# Designing a helical minibinder against a bacterial DUF5615 protein

An exposed hydrophobic patch with charged edges sets a binder two chemical tasks: to cover the nonpolar side chains, and to give the polar groups around them suitable partners. The site considered here, on a bacterial DUF5615 domain-containing protein, posed both. All structures below were modeled, and every effect on binding is a prediction drawn from them, not a measurement.

Target sequence: MRGILFDENVPRRITFSPSAPFSHATDLGSSVSDSAIWEYAKQNRLAIVTKDTDFSHRIMLSTPPPWIVHLRFGNLPKREFHALLARLWPQIESLLPANKLISVFHDKIEAIAD

Starting binder, 79 residues: QNYSPVGLPEPLYKRLLKSLSPEEAKKFKKNAKKIKRLYRFIMRMPPKDEEVKKILKEYLGLPEIVWEVMREYMREEAQ

The two are predicted to dock like this:
């Protein structure tokens, strides 16, 4: 794993600093398809951080790269979203690259290896 | 437990092939690696039934009978 890629549905400005190199999908261009994001992350050996179920469904059929961090917080105000993600991030990052899918709920983290 | 060449338990693999039309069996064999990975995932962390059916249909083009056969097999093995 070479880094972290935050999907379009994750607010661009985060309030924490990942230990790994990171970027945001908007850095790849506008209107980038899920398939294009997947292939980019695969080629560059990245973990995708997303709110969408599409990437979690894809990784159930695949092996890393990419790795998937699926944020399942529900609808939170932007401030609460950032605070929660920042609080959980050290635990989330520590589960990579050993786990292909990390599902992050408000009250638990579920991790599954390949 | 004996595994088929595609990495599923052999009894499960045989049941799946018997339950599928010739055309569906072609799709199943074409996607065997993905089906194996899905089966292994389900064994560790079972998704909801509707989620598995959606994955089969939308990503693999396979009918719901695939999930029904898998679920029955897993239930029998748990007894």
């Amino acid at each position: 794993m070479r880094g972290i890629l935050f999907d379009e549905n994750v607010p661009r400005r985060i309030t924490f600093s990942p230990s790994a190199p990171f970027s945001h999908a908007t850095d790849l261009g506008s209107s980038v398809s899920d398939s294009a994001i997947w292939e980019y992350a695969k080629q560059n050996r990245l973990a995708i951080v997303t709110k969408d179920t599409d990437f979690s469904h894809r990784i159930m059929l695949s092996t890393p790269p990419p790795w998937i961090v699926h944020l399942r917080f529900g609808n939170l105000p932007k401030r609460e979203f950032h605070a929660l993600l920042a609080r959980l991030w050290p635990q989330i990052e520590s589960l990579l690259p050993a786990n292909k899918l990390i599902s992050v709920f408000h009250d638990k983290i579920e991790a599954i290896a390949d | 437990q004996n595994y088929s060449p595609v990495g599923l338990p052999e009894p499960l693999y045989k049941r799946l092939l018997k339950s599928l039309s010739p055309e569906e069996a072609k799709k199943f064999k074409k996607n065997a690696k993905k089906i194996k990975r899905l089966y292994r995932f389900i064994m560790r962390m079972p998704p909801k039934d509707e989620e598995v059916k959606k994955i089969l249909k939308e990503y693999l083009g396979l009918p719901e009978i695939v999930w029904e056969v898998m679920r029955e097999y897993m239930r029998e093995e748990a007894q």

In the starting model, target Leu61 was surrounded by Lys34, Arg37 and Leu38 from binder helix 2 and by Ile55, Tyr59 and Leu60 from helix 3. On one side, binder Phe41 lay against target Met60, Leu101 and Ile112. On the other, binder Glu51 and Tyr59 hydrogen bonded to target His57 and Asp54, respectively.

Each variant was made from, and compared with, the best design so far, called the template. Replacements always refer to the binder.

## The hydrophobic patch and its flanks

The first variant, F41M/I55L/L60V, was predicted to bind far worse. Binder Phe41 had covered target Met60, Leu101 and Ile112, while Ile55 and Leu60 had both touched target Leu61. The new side chains were all nonpolar, yet the variant could not be placed reliably. Shape presumably mattered along with hydrophobicity, although the three effects could not be separated.

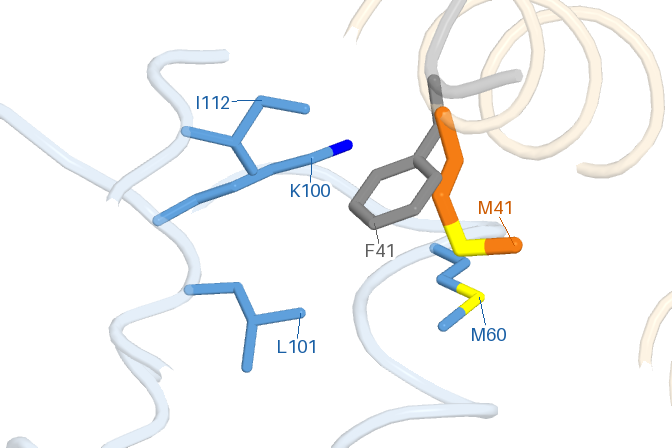
F41M overlaid on the template's pose, with the old side chain gray, the new one orange and target Met60, Lys100, Leu101 and Ile112 blue. Only one of the repeated predictions is pictured each time, with dashes for its possible hydrogen bonds; the description keeps to bonds found in a majority of the models.

With M45Y, computed binding went down sharply. Met45, in the binder loop after helix 2, had rested against Glu110 and Ile112 of the target. A rigid aromatic ring may have been harder to fit there than flexible methionine, but no dependable complex emerged to show it.

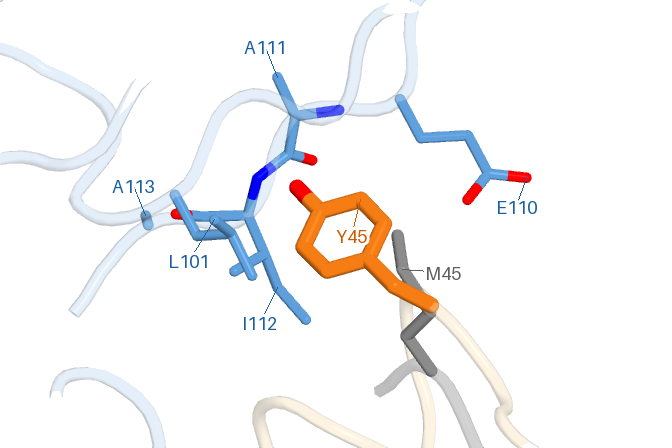
M45Y overlaid on the template's pose, near target Leu101, Glu110 and Ile112.

F41E was computed to be strongly unfavorable. It exchanged the ring covering the target's hydrophobic patch for a carboxylate, and the binding mode became uncertain. Removing water from a charge is costly, and nonpolar neighbors offer little in return, which probably explained the loss.

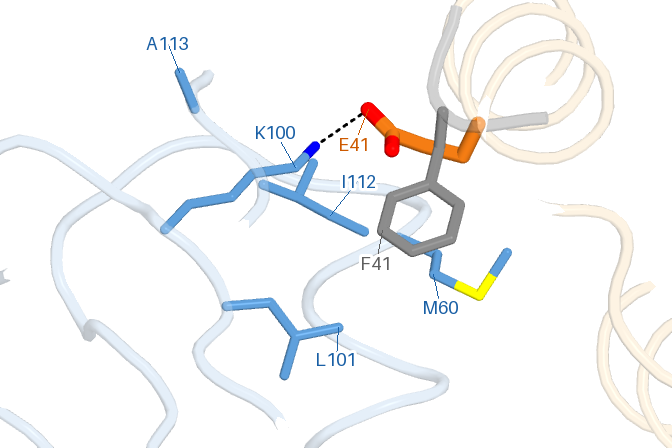
F41E beside target Met60, Lys100, Leu101 and Ile112.

R37P/R44A/L60G gave a much poorer predicted binder. Binder Arg37 had hydrogen bonded to the backbone of target Leu61, Arg44 had touched target Ile112, and Leu60 had helped enclose target Leu61. No convincing arrangement was found for the variant. Besides removing contact surface, proline and glycine may have destabilized their helices.

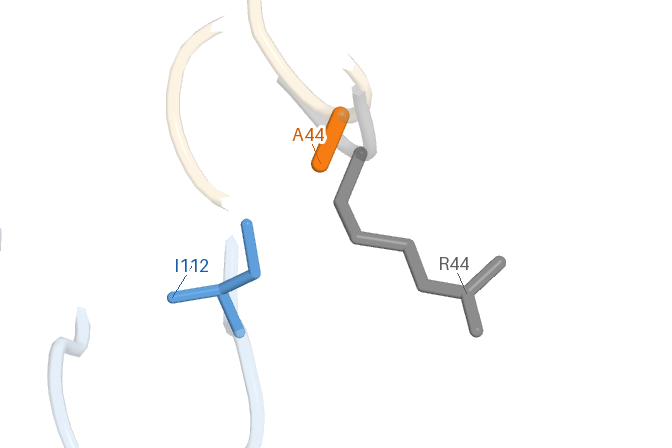
R44A overlaid on the template's pose, next to target Ile112.

R40K/R44L/I55E was predicted to bind far more weakly. Binder Arg40 had only grazed target Asp114, whereas Arg44 had met target Ile112 and Ile55 had lain against target His57 and Leu61. A charge at nonpolar position 55 was a plausible cause, but the replacements came together and their new contacts could not be established.

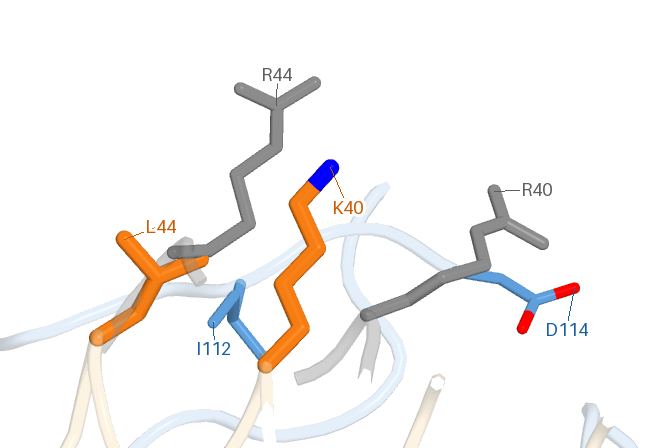
R44L and R40K overlaid on the template's pose, with target Ile112 and Asp114.

## The polar rim, the loop and neighboring helix positions

E58K was predicted to bind more tightly and became the template. Glu58, on binder helix 3, had made no lasting contact, whereas Lys58 formed a salt bridge with target Asp54. Reversing the charge probably helped by giving that acid a partner, and may also have relieved repulsion between two carboxylates.

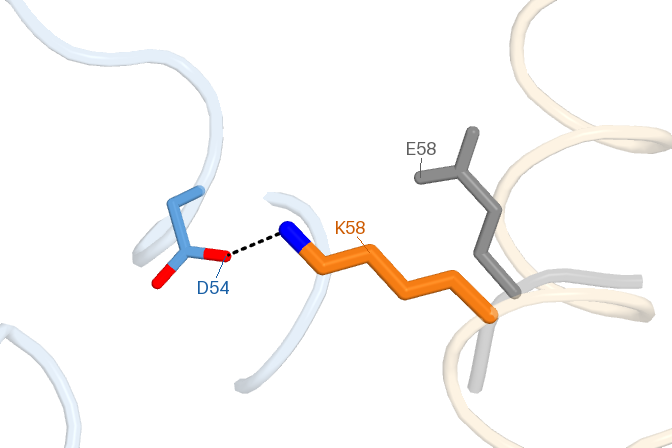
E58K and target Asp54.

M45Y, repeated on the Lys58 template, was computed to be unfavorable and was not kept. This time the contacts could be read: binder Tyr45 still touched target Ile112 but lacked methionine's contact with target Glu110. Binder Glu51 gained packing against target His57, which apparently did not compensate. The penalty was smaller than before, showing that the effect of a replacement depended on its background.

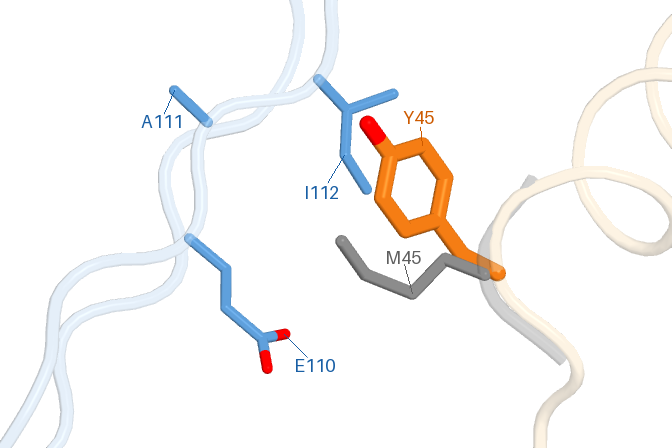
M45Y beside target Glu110, Ala111 and Ile112.

K34R left predicted binding about the same, and the template stood. Either side chain reached from helix 2 to lie against target Leu61. Both carry a positive charge at the end of a hydrocarbon stem, so they could plausibly supply similar packing.

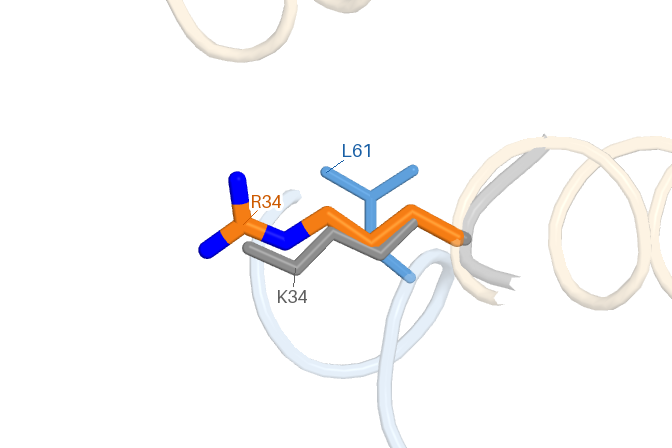
K34R next to target Leu61.

R40N/F41V/Y59H was computed to be roughly neutral and was not adopted. Binder Asn40 gave up a marginal contact with target Asp114, and Val41 reached target Met60 and Ile112 but no longer Leu101. Binder His59 preserved the hydrogen bond to target Asp54 and the contact with Leu61, while losing those with His57 and Arg58. In this combination, at least, position 41 did not need an aromatic ring.

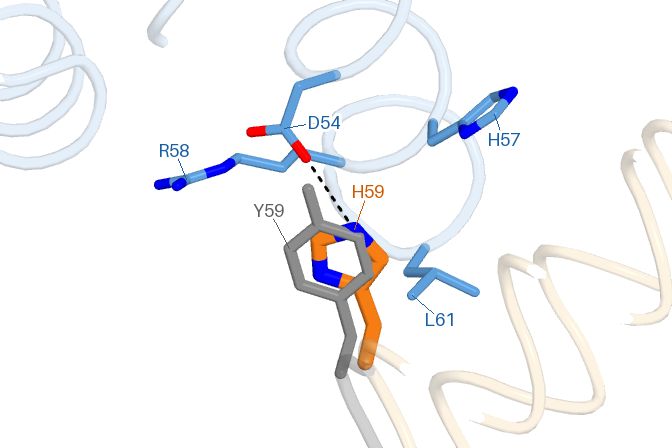
Y59H among target Asp54, His57, Arg58 and Leu61.

With K34R/M45Y/P47V, computed binding went up, and all three replacements entered the template. Binder Arg34 stayed against target Leu61, and Tyr45 again touched target Ile112 without Glu110. In the loop, Val47 packed against target Met60, which proline had scarcely reached, while binder Tyr59 lost its contact with target His57.

Because K34R alone had been neutral and M45Y alone unfavorable, the added nonpolar contact of Val47 was an attractive explanation. P47V was never tried alone, however, and the neighboring loop replacements may have acted together.

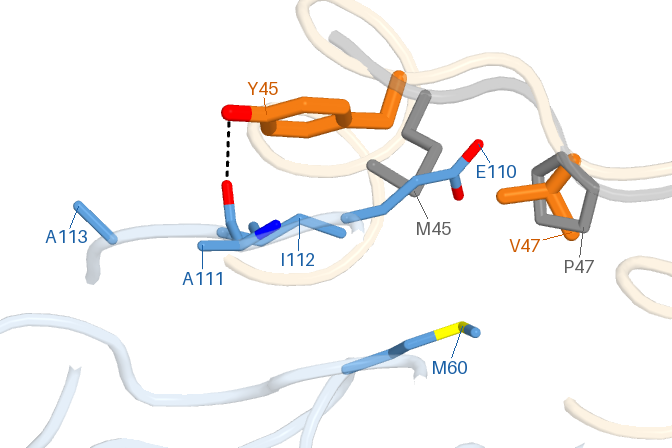
M45Y and P47V with target Met60, Glu110 and Ile112.

R37L/R44E/Y59H made little difference to predicted binding and was set aside. Binder Leu37 covered target Leu61, Ser62 and Thr63 as arginine had, and His59 matched tyrosine's contacts, including the hydrogen bond to target Asp54. Glu44 lost arginine's hydrogen bond to the backbone of target Ala113, and a backbone hydrogen bond between binder Leu38 and target Met60 also disappeared. Those bonds seemed dispensable here, unless something else offset their loss.

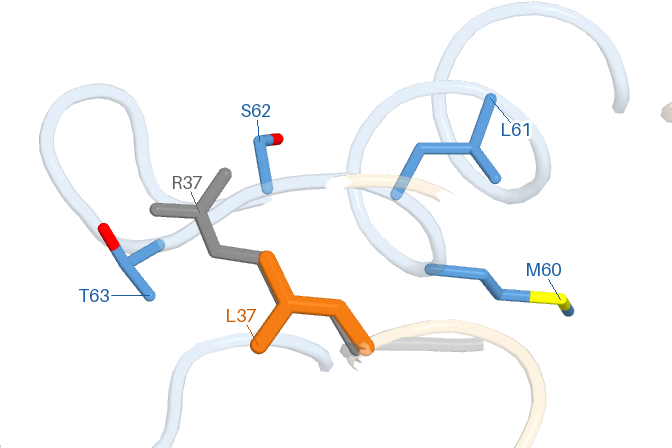
R37L beside target Met60, Leu61, Ser62 and Thr63.

F41I/Y45A/E51Y was a far poorer predicted binder. In the template, binder Phe41 had touched target Met60, Lys100, Leu101 and Ile112, Tyr45 had shared the contact with Ile112, and Glu51 had just brushed target His57. The variant had no well-defined placement. Since valine had been tolerated at 41, losing that ring was not a sufficient explanation; shrinking positions 41 and 45 together, or adding bulk at 51, may have mattered.

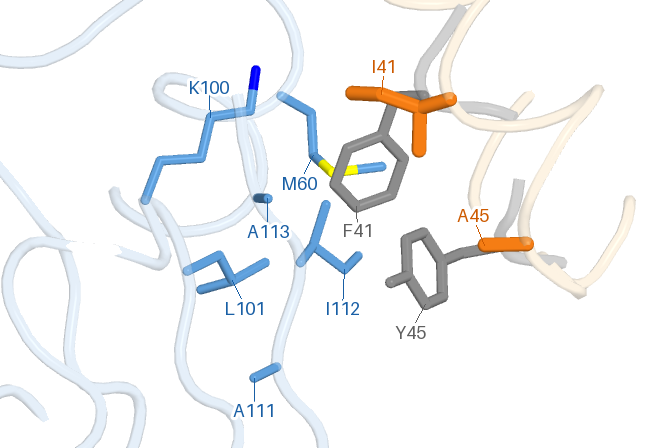
F41I and Y45A near target Met60, Lys100, Leu101 and Ile112.

N2K/K36A/Y45K was predicted to bind better and was carried forward. Binder positions 2 and 36 had no persistent contact with the target before or after, and Lys45 touched target Ile112 as tyrosine had. The contacts therefore did not explain the gain. A flexible lysine might suit the loop, and alanine generally favors a helix, but neither effect was isolated.

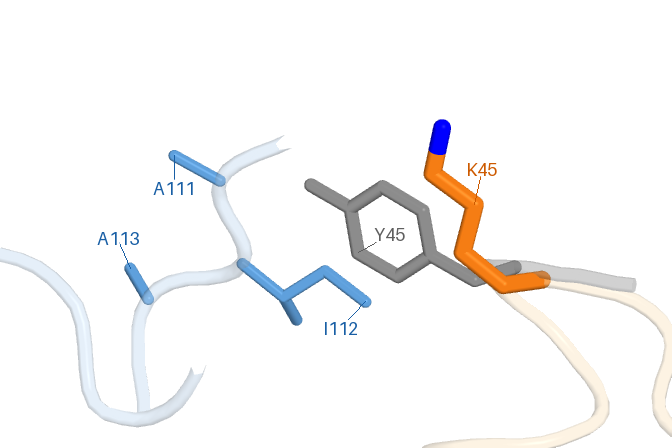
Y45K alongside target Ala111, Ile112 and Ala113.

## The helix faces around target Met60 and Leu61

L38E/K45R/E51K sent computed binding steeply down. Binder Leu38 had packed against target Met60 and Leu61 and shared a backbone hydrogen bond with Met60. Binder Lys45 had touched target Ile112, and Glu51 had hydrogen bonded to target His57. With no trustworthy model of the new complex, burial of a charge at 38 and charge reversal at 51 both remained reasonable suspects.

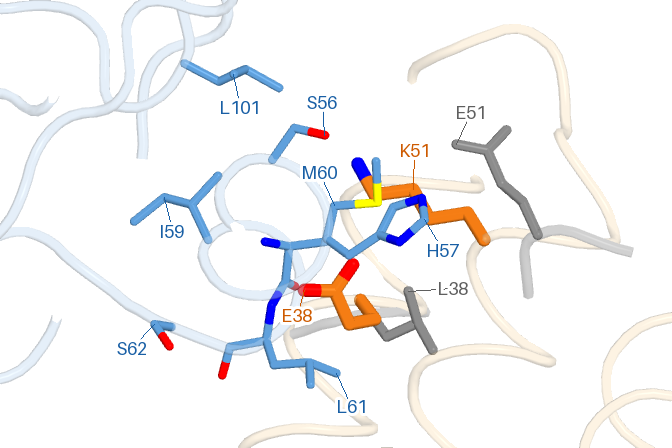
L38E and E51K overlaid on the template's pose, near target His57, Met60 and Leu61.

L60F was predicted to bind more weakly. The phenylalanine on helix 3 still touched target Leu61, but binder Arg37 and Leu38 lost their hydrogen bonds to the target backbone. Contact with target Ile112 also passed from binder Lys45 to Arg44. These scattered changes suggested that the larger ring had shifted the way the binder sat.

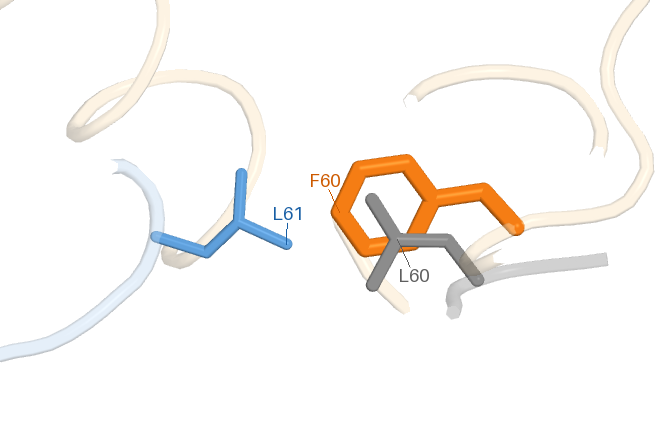
L60F against target Leu61.

L38F/K58L/L60I was computed to be highly unfavorable. It removed the lysine that paired with target Asp54 and reshaped both binder leucines next to target Leu61, leaving the docking unresolved. The missing salt bridge and crowding at the center could each have contributed.

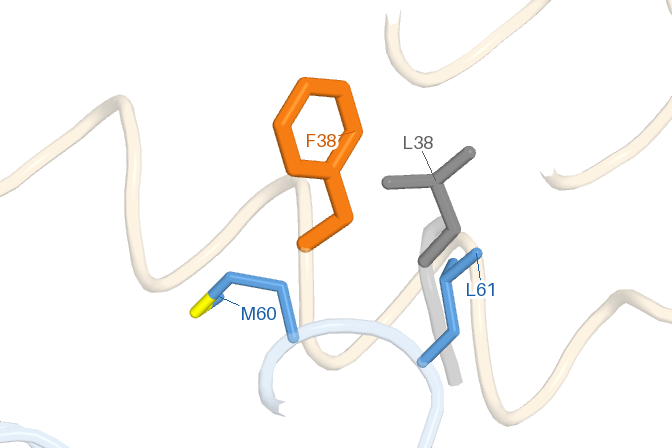
L38F with target Met60 and Leu61.

R37K/E51P/Y59E was predicted to bind much worse. The original side chains had hydrogen bonded to the target at the Leu61 backbone, His57 and Asp54, respectively, and the variant's contacts could not be assigned. Glutamate at 59 would have put one acid near another, while proline at 51 could not have reproduced glutamate's hydrogen bond.

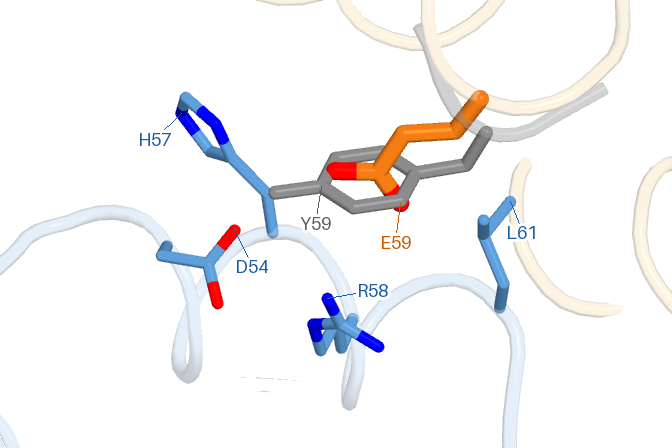
Y59E overlaid on the template's pose, with target Asp54, His57, Arg58 and Leu61.

L38I gave a poorer predicted binder. Isoleucine retained the packing against target Met60 and Leu61, as well as the backbone hydrogen bond, so the contacts offered no explanation. It branches closer to the backbone than leucine does, which may have fitted this helical position less well.

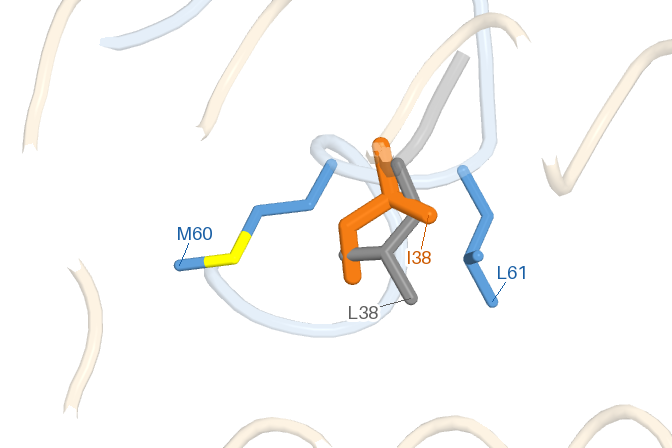
L38I beside target Met60 and Leu61.

With R34L, computed binding dropped greatly. Leucine still touched target Leu61, but the backbone hydrogen bond between binder Leu38 and target Met60 vanished, and binder Tyr59 moved its hydrogen bond from the side chain of target Asp54 to its backbone. As lysine and arginine had been interchangeable, position 34 seemed to need length or positive charge beyond simple nonpolar contact.

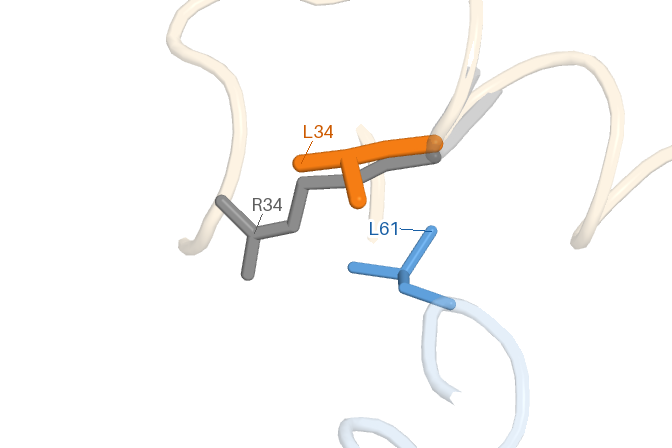
R34L next to target Leu61.

## The whole interface

The best design was the template formed by N2K/K36A/Y45K. It differed from the start by N2K/K34R/K36A/M45K/P47V/E58K, was predicted to bind far more tightly, and had a confidently modeled interface.

Final binder sequence: QKYSPVGLPEPLYKRLLKSLSPEEAKKFKKNAKRIARLYRFIMRKPVKDEEVKKILKKYLGLPEIVWEVMREYMREEAQ

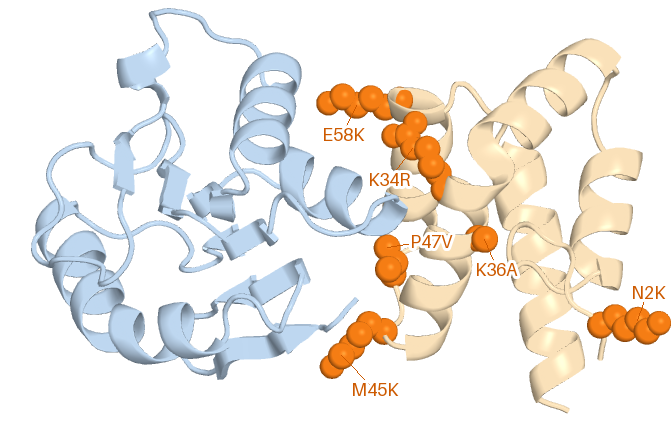
The final complex, with the target pale blue, the binder pale orange and side chains that differ from the start as orange spheres.

The predictions favored a closely fitted nonpolar collar around target Leu61, built from binder Leu38, Ile55 and Leu60, with arginine or lysine at 34. Binder position 37 added packing as arginine or, in one combination, leucine. The adjacent target patch of Met60, Leu101 and Ile112 suited a hydrophobic residue at binder position 41, where phenylalanine was retained and valine was tolerated once. The preferred loop carried Lys45 and Val47, although both arrived with other replacements.

At the rim, the predictions favored complementary polar groups: binder Lys58 and a hydrogen-bonding tyrosine or histidine at 59 for target Asp54, with binder Glu51 retained beside target His57. They disfavored an acid at 41, isoleucine at 38, phenylalanine at 60, leucine at 34, and tyrosine as a lone replacement at 45. Combinations that put acids at 38, 55 or 59, or proline or glycine in the contacting helices, were also predicted to bind far worse.